# Tuning a minibinder against a jujube receptor-like kinase

The starting design is a 94-residue minibinder that lays its first strand alongside a strand of the target, with its first helix covering a neighboring hydrophobic patch. The target sequence comes from the probable LRR receptor-like serine/threonine-protein kinase At1g53430, isoform X1, of Ziziphus jujuba.

Target: MFSSLSNNRLSGSIPATFGNLKLLSSLKLGENNLTGTLPDTLGNLKSLSSLWLQSNYFTGDLPESYANLSGLYSFSISGNFLSGPFPNFIKSWTSIRTLSLYGNNFNGSISPEIFKLPNLANLMISDVSNTSFQFPKEAKSSYMTNL

Starting design: MLDLEEVYEEFKSRPDVEEVISIRLKSFPRKKGLWYVAVGVRREGKKKAFYIVQRVYSEDGKLLKEYKEEVDPEMEEEEVEKLAEKRMEEKMKE

Modelled complex:
């Protein structure tokens, strides 16, 4: 009776050649068995509005080239094995509405500017290892820590 | 187990795939050994032509079914993406 869901999941890594898909607006690969590091070349995808990579086995850093994804509306990398400093360059994602990074191994501190992003409605960041940040008590900005 | 690059290259090799605007890959928890693939495609040129292409693969990587739907060429890309997502959700209930 064991209907292993792992048999229904994709494996391998994200090919760097996906960065050649100049018109790609949505890449949703969540809840698979994908591994390896994230390709820097996805930072070339100027049309990308949705990037969902949650619940995989990705390692390494979130590439700094992803700062270039200024049209990004929805992003999730939660539930992976990313490491290194919290990717504060995401403060450049001025169109972001949904942002989820919990369940990784980031360290360092989170820039307060991320909580001031003008369109941010859903924020999930509960597993960062630093304690230098406090949520604003009376902020009108929409953020959520429910996970 | 299906490999992401292999699934994508098989999809891209089809003669009616010109441009990829959306890649969504999701398993069907209720149907053992089936995969659901939805990829948005549009043509180059003066006008956009959007296709929602959805594929179902066996656990062994064989293409079992393919659905293709042409959508209004005046539809915005965000609307096409939402429609593709709705179609994927509908197929997941089957």
């Amino acid at each position: 009776m064991f209907s292993s869901l792992s048999n229904n999941r994709l494996s391998g890594s994200i090919p760097a050649t996906f960065g050649n898909l100049k018109l790609l607006s949505s890449l949703k690969l969540g809840e698979n068995n994908l591994t390896g590091t994230l390709p820097d070349t996805l930072g070339n995808l100027k049309s990308l509005s949705s990037l969902w990579l949650q619940s995989n086995y990705f390692t390494g850093d979130l590439p700094e080239s992803y700062a270039n994804l200024s049209g990004l509306y929805s992003f999730s990398i939660s539930g992976n094995f990313l490491s290194g400093p919290f990717p504060n360059f995401i403060k450049s994602w001025t169109s972001i509405r949904t942002l989820s990074l919990y369940g990784n191994n980031f360290n360092g501190s989170i820039s307060p500017e991320i909580f001031k992003l003008p369109n941010l409605a859903n924020l999930m960041i509960s597993d960062v290892s630093n304690t230098s940040f406090q949520f604003p008590k009376e902020a009108k900005s929409s953020y959520m820590t429910n996970l | 187990m299906l490999d992401l690059e292999e699934v994508y290259e098989e999809f891209k090799s089809r003669p009616d795939v010109e441009e990829v605007i959306s890649i969504r890959l999701k398993s069907f928890p209720r149907k053992k050994g089936l995969w659901y693939v939805a990829v948005g495609v549009r043509r180059e040129g003066k006008k956009k032509a959007f296709y929602i292409v959805q594929r179902v693969y066996s656990e062994d990587g064989k293409l079992l079914k393919e659905y293709k739907e042409e959508v209004d060429p005046e539809m915005e890309e965000e609307e096409v993406e939402k429609l593709a997502e709705k179609r994927m959700e509908e197929k997941m209930k089957e």

Binder Ile21 and Ile23, together with Leu25, form backbone hydrogen bonds along target Ser25, Ser26 and Lys28. Binder Leu4 and Tyr8 rest on the patch around target Phe18, while the binder's N-terminal loop holds target Ser11. From the second helix, binder Glu81 reaches target Ser26 and Lys28.

Nothing here was made or assayed, so every structure and outcome is a computed prediction. Each variant is compared with the parent sequence, meaning the best design so far.

## E81R

What happens when Glu81, in the binder's second helix, becomes arginine?

Result: The variant is disfavored by the calculation. Glu81 hydrogen-bonds to target Ser26 and forms a salt bridge with target Lys28, whereas the arginine variant has no reliable placement. A long, positive side chain may be repelled by that lysine.

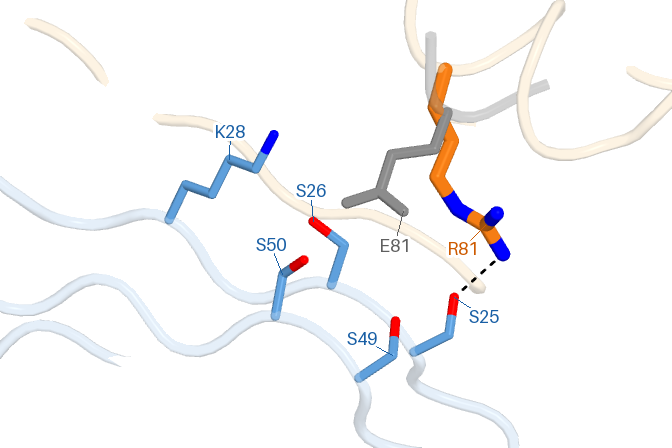
E81R near target Ser26 and Lys28, with the old side chain gray, the new one orange and target residues blue. Each close-up shows one of several predicted models, with close polar atoms joined by dashes; a bond that most other predictions lack is treated as absent in the text.

## E19K/E81R

What if E81R is paired with E19K in the binder's first strand?

Result: The calculation strongly disfavors the pair, and the binding geometry is again uncertain. In the parent, Glu19 lies against target Leu23. The larger setback suggests that Lys19 adds a cost, though that contact does not reveal why.

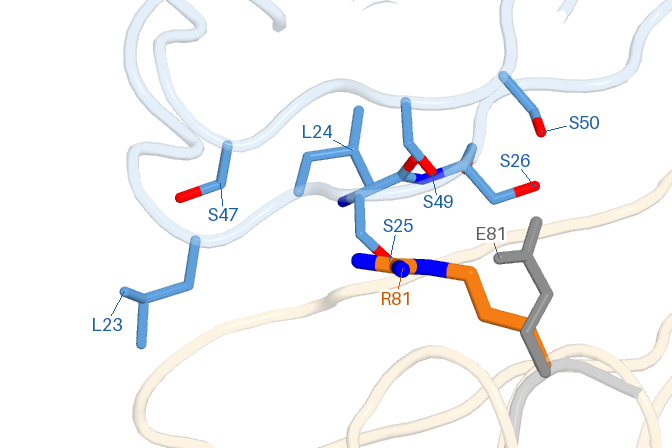
E81R, laid onto the parent's pose, near target Ser25, Ser26 and Ser49.

## V20S/E77L

How does the binder fare with a polar residue at strand position 20 and a hydrophobic one at helix position 77?

Result: This combination is disfavored, with no dependable docked arrangement. Originally, Val20 only grazes target Leu23 and Leu24, and Glu77 grazes target Ser25. Such light contacts explain little, although serine might weaken the binder's own strand.

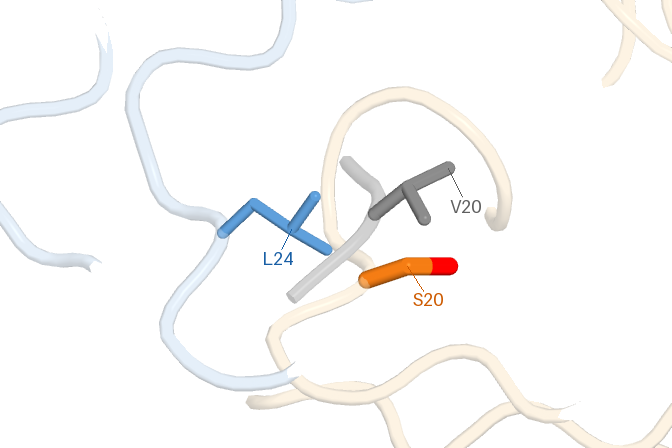
V20S beside target Leu24.

## R24V/E44I

What comes of replacing charged residues in the binder's first and second strands with branched hydrophobic ones?

Result: The calculation is essentially indifferent, so the parent stays. Arg24 touches target Lys28 despite their like charges, and valine keeps the contact without the charge. Ile44 gives up Glu44's faint touch on target Leu23.

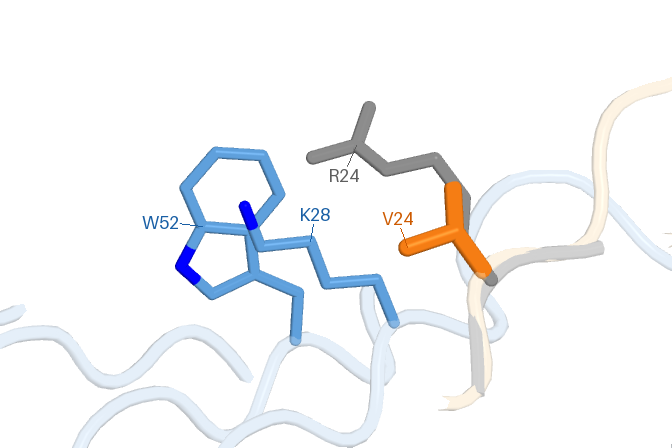
R24V with target Lys28 and Trp52.

## S22D/R42K

What do aspartate at binder position 22 and lysine at 42, both on strands, change?

Result: Neither sequence is clearly preferred, and the parent is retained. Ser22 merely brushes target Leu24 and Ser26, while Asp22 rests on Ser26 and hydrogen-bonds to it. Binder Ser27 meanwhile loses its packing on target Asn8, possibly offsetting the gain. Position 42 makes no lasting target contact either way.

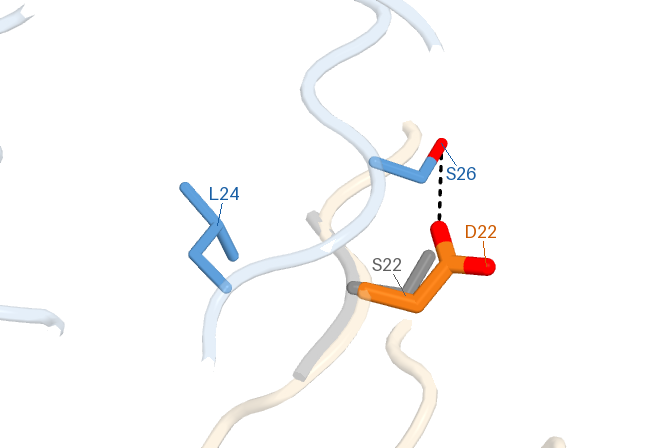
S22D next to target Leu24 and Ser26.

## I23L/K32E

How does the design respond to leucine at binder strand position 23 and a charge reversal at loop position 32?

Result: The variant is favored by the calculation and becomes the parent sequence. Leu23 keeps isoleucine's backbone bonds to target Ser26 and Lys28 and its packing on target Phe18 and Leu27, but leaves target Leu24. Glu32 loses Lys32's slight contact with target Asn8. Leucine's branching may fit better, but the mutations arrive together and the contacts show no obvious gain.

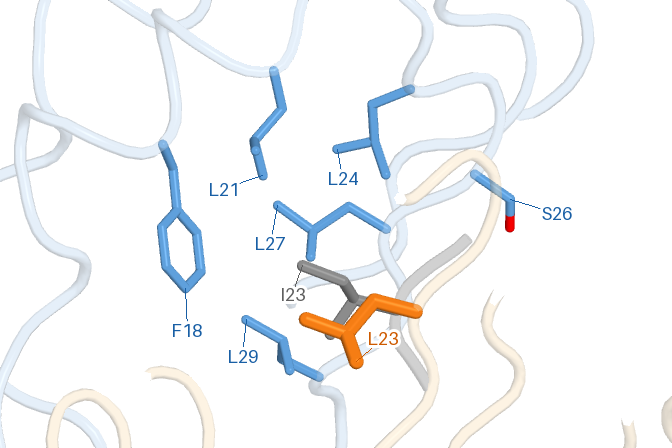
I23L among target Phe18, Leu24 and Leu27.

## L4V/R24M

What follows from shortening Leu4 in the binder's first helix and making Arg24 a methionine?

Result: The calculation rates this about level with the parent, which stays. Leu4 packs on target Ile14, Phe18, Leu29 and Leu34. Valine keeps target Leu34, picks up target Leu10 and preserves the backbone bond to target Ser11. Met24 leans on target Lys28, as arginine does.

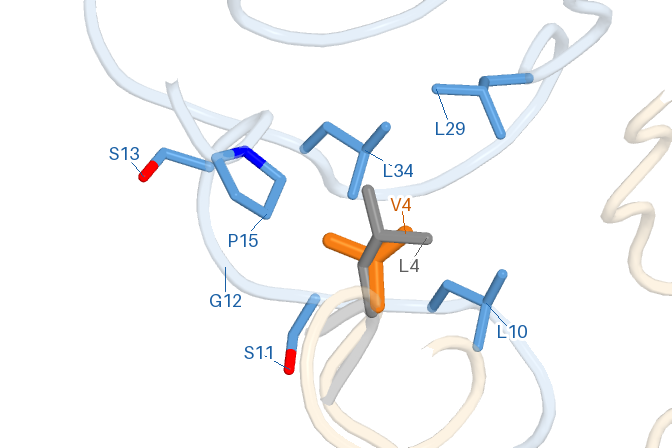
L4V near target Leu10, Ser11 and Leu34.

## L4M

And with methionine at binder position 4?

Result: The mutation is disfavored. Met4 trades target Ile14 for Leu10 and Pro15, keeping leucine's other partners. Elsewhere, binder Val7 and Glu81 gain contacts, but hydrogen bonds from binder Ser27 to target Asn8 and from binder Glu77 to target Ser26 disappear. The longer, flexible side chain may shift how the binder sits.

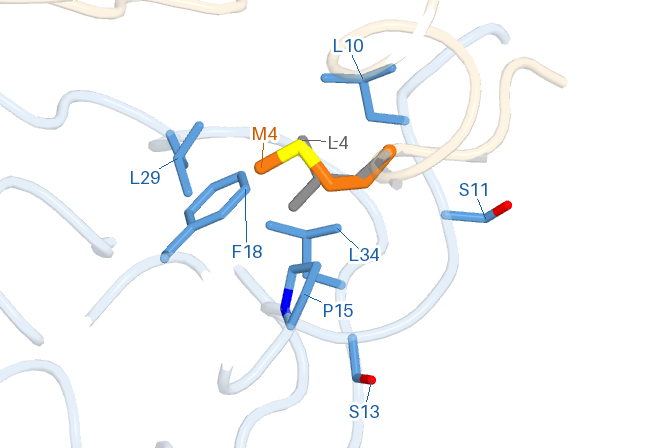
L4M among target Leu10, Pro15, Phe18 and Leu29.

## L23F

How does an aromatic ring fare at binder position 23?

Result: The calculation disfavors it. Phe23 retains the strand's backbone bonds and the contact with target Leu27, but packs on target Leu29 in place of Phe18. The ring probably suits this space less well than an aliphatic side chain.

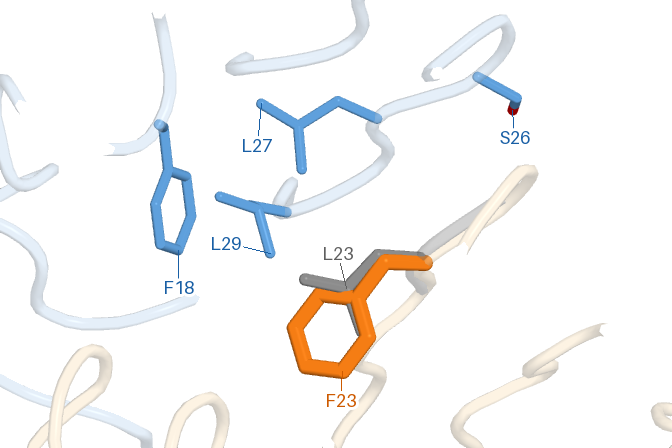
L23F with target Phe18, Leu27 and Leu29.

## L4Q/L23G

What if binder Leu4 becomes glutamine and binder Leu23 becomes glycine?

Result: The pair is heavily disfavored, and no trustworthy complex emerges. In the parent, both leucines cover the hydrophobic surface around target Phe18. Glutamine would put a polar amide there, while glycine would leave a gap and loosen the pairing strand. Either could be responsible.

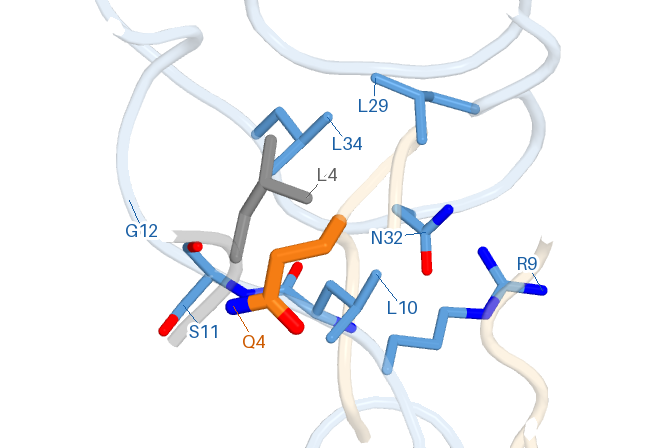
L4Q, laid onto the parent's pose, near target Leu10, Leu29 and Leu34.

## L25A

What happens when Leu25, in the binder's first strand, shrinks to alanine?

Result: The calculation favors L25A, and it is carried forward. Alanine gives up target Leu29 but keeps target Leu10 and the backbone bond to target Lys28, and its backbone now hydrogen-bonds to target Asn32. Binder Leu2 and Leu4 gain packing on target Leu10, and Leu4 also on target Pro15, though binder Glu77 and Glu81 lose some contact. Less bulk may let this end settle closer.

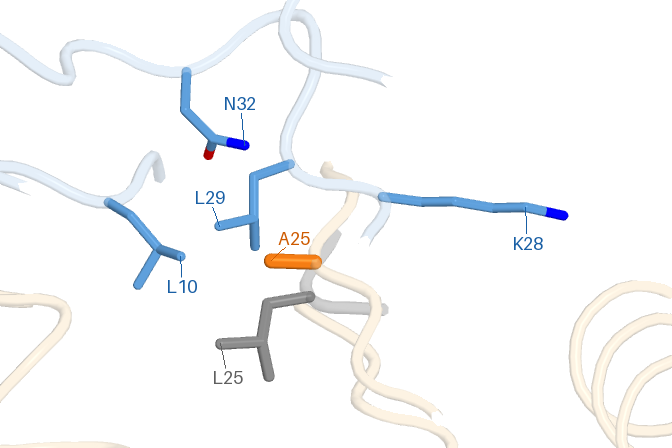
L25A beside target Leu10, Lys28, Leu29 and Asn32.

## E81A/E85D

What is the effect of changing glutamates in the binder's second helix to alanine at 81 and aspartate at 85?

Result: This variant is strongly favored by the calculation and becomes the parent. Ala81 only skims target Ser25 and Ser26, giving up the hydrogen bond to Ser26 and the salt bridge to target Lys28. Asp85 preserves Glu85's salt bridge with that lysine and also packs against it. Binder Leu2 releases target Leu10, and Leu4 releases target Pro15.

One short acid may serve Lys28 with less crowding than two long ones, although neither mutation is isolated. The earlier trouble with Arg81 therefore seems more about its charge or bulk than the missing salt bridge.

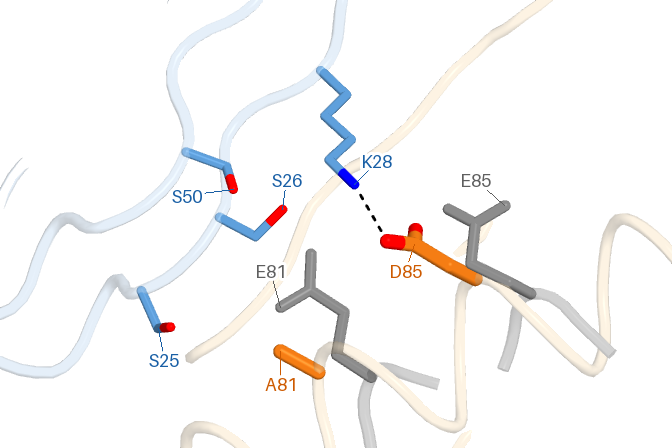
E81A/E85D near target Ser26 and Lys28.

## L23R/L34H

How do arginine at binder position 23 and histidine at 34, on the second strand, affect the design?

Result: The calculation disfavors them by a wide margin and cannot place the binder with confidence. In the parent, Leu23 contacts target Phe18 and Leu27, and Leu34 contacts target Asn8 and Leu10. Burying a charge at 23 is a plausible cost, and histidine may contribute.

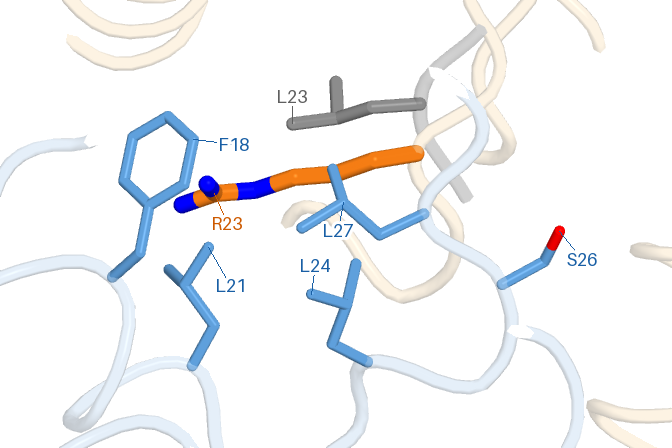
L23R, laid onto the parent's pose, near target Phe18 and Leu27.

## L2V/R24E

What about valine in the binder's N-terminal loop, together with glutamate at position 24?

Result: The variant is disfavored. Val2 keeps leucine's hydrogen bonds to target Ser11 and adds packing on target Leu10. Glu24 removes the like-charge pairing with target Lys28 and still touches it, but forms no salt bridge. These contacts do not account for the decline.

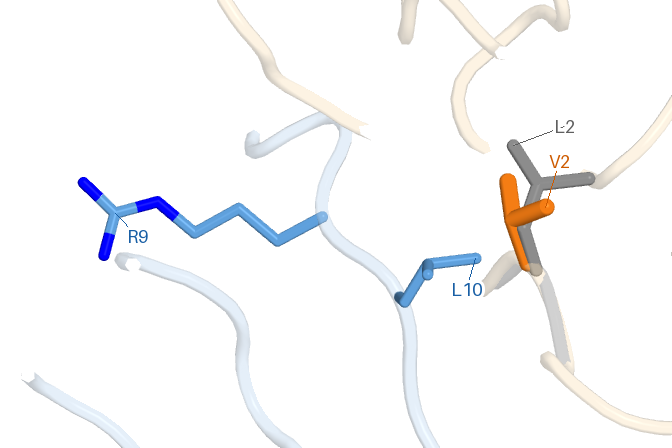
L2V near target Arg9 and Leu10.

## M1G/E32K

What changes with glycine as the binder's first residue and lysine restored at 32?

Result: The calculation sees little difference, and the parent stands. Gly1 replaces methionine's packing on target Ser11 with a backbone hydrogen bond, and binder Leu2 gains one to target Arg9. Lys32 again brushes target Asn8. This hints, without proving it, that I23L drove the earlier I23L/K32E gain.

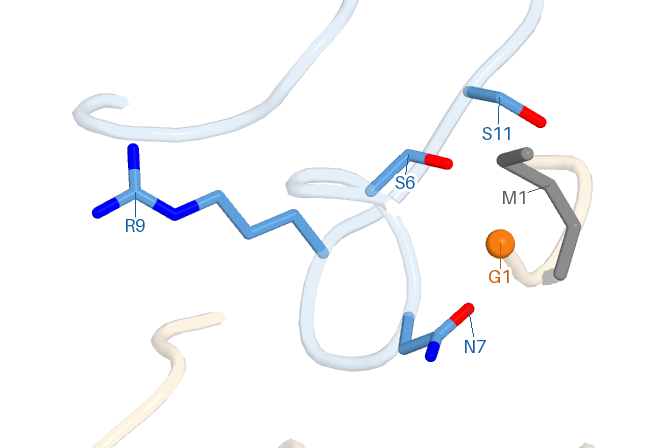
M1G near target Arg9 and Ser11.

## V20L/G33A

How does slightly more bulk play out at binder strand position 20 and loop position 33?

Result: The pair is sharply disfavored. Leu20 packs on target Leu24, which valine only grazes, and binder Leu23 gains target Leu29. Position 33 stays in marginal contact with target Asn8. The interface offers no clear explanation, though the loop may need glycine's backbone freedom.

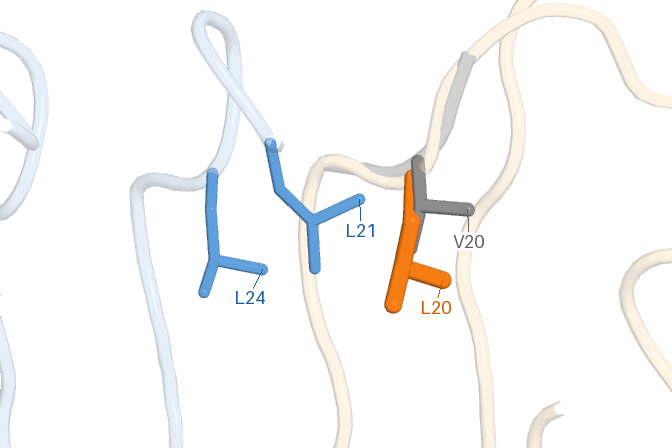
V20L next to target Leu21 and Leu24.

## L34F

What does phenylalanine do at binder position 34?

Result: L34F is disfavored by the calculation. The ring keeps leucine's contact with target Leu10 but exchanges target Asn8 for Arg9. It may be too broad to sit as leucine does against this loop.

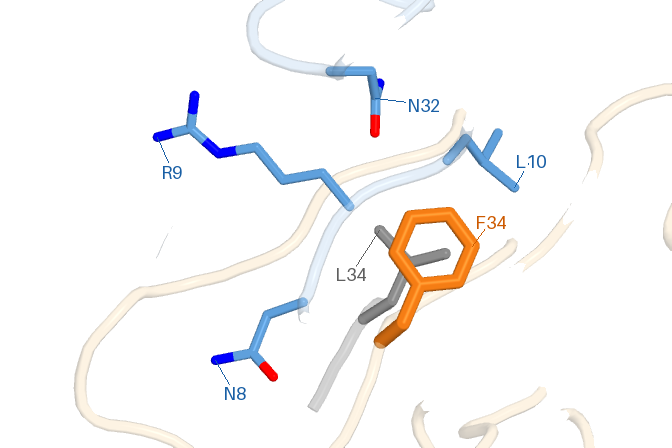
L34F beside target Asn8, Arg9 and Leu10.

## E5Q/E78F

What if the binder's helical Glu5 and Glu78 become glutamine and phenylalanine?

Result: The calculation disfavors this combination. Gln5 rests on target Pro15 just as glutamate does, while Phe78 loses Glu78's glancing contacts with target Ser25 and Ser49. An aromatic ring without a target partner may be a liability, but the contacts leave the cause open.

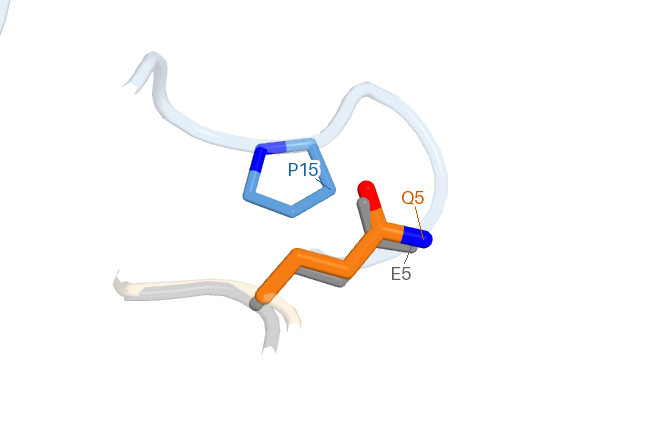
E5Q against target Pro15.

## What this target wants from a binder

The best design carries I23L/L25A/K32E/E81A/E85D. It is strongly favored over the start, and its interface is predicted with confidence.

Final design: MLDLEEVYEEFKSRPDVEEVISLRAKSFPRKEGLWYVAVGVRREGKKKAFYIVQRVYSEDGKLLKEYKEEVDPEMEEEEVAKLADKRMEEKMKE

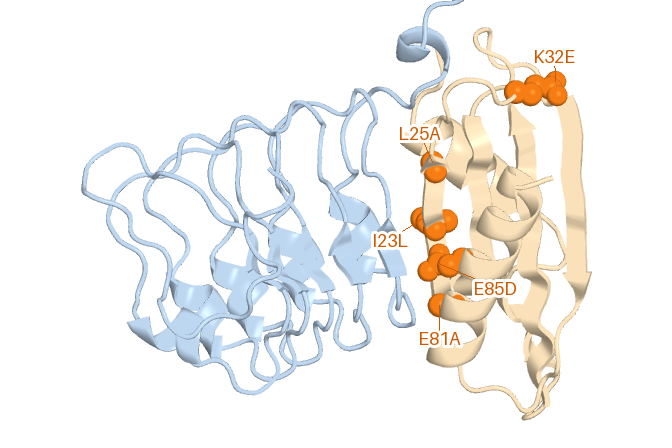
The final complex, with the target pale blue, the binder pale orange and side chains that differ from the start as orange spheres.

The predictions favor an interface built on backbone pairing: binder Ile21, Leu23 and Ala25 along target Ser25, Ser26 and Lys28, with binder Leu2 and Leu4 holding target Ser11.

Around that framework, they favor modestly sized aliphatic side chains. Leucine suits binder positions 4 and 23, beside binder Tyr8 on the target's Phe18 patch, and position 34 against target Leu10. Valine appears tolerable at 4, and alanine is preferred to leucine at 25. For target Lys28, the favored arrangement is aspartate at binder position 85 with alanine at 81. Binder Lys26 supplies another salt bridge, to target Glu31, though it was never varied.

The calculations argue against phenylalanine at binder positions 23 and 34, methionine at 4 and arginine at 81. Evidence from paired mutations also cautions against polar or charged replacements at 4, 23 and 34, glycine at 23, and changes to Val20 or Gly33. Extra contacts alone do not guarantee better predicted binding, and some of the favored changes make side chains smaller.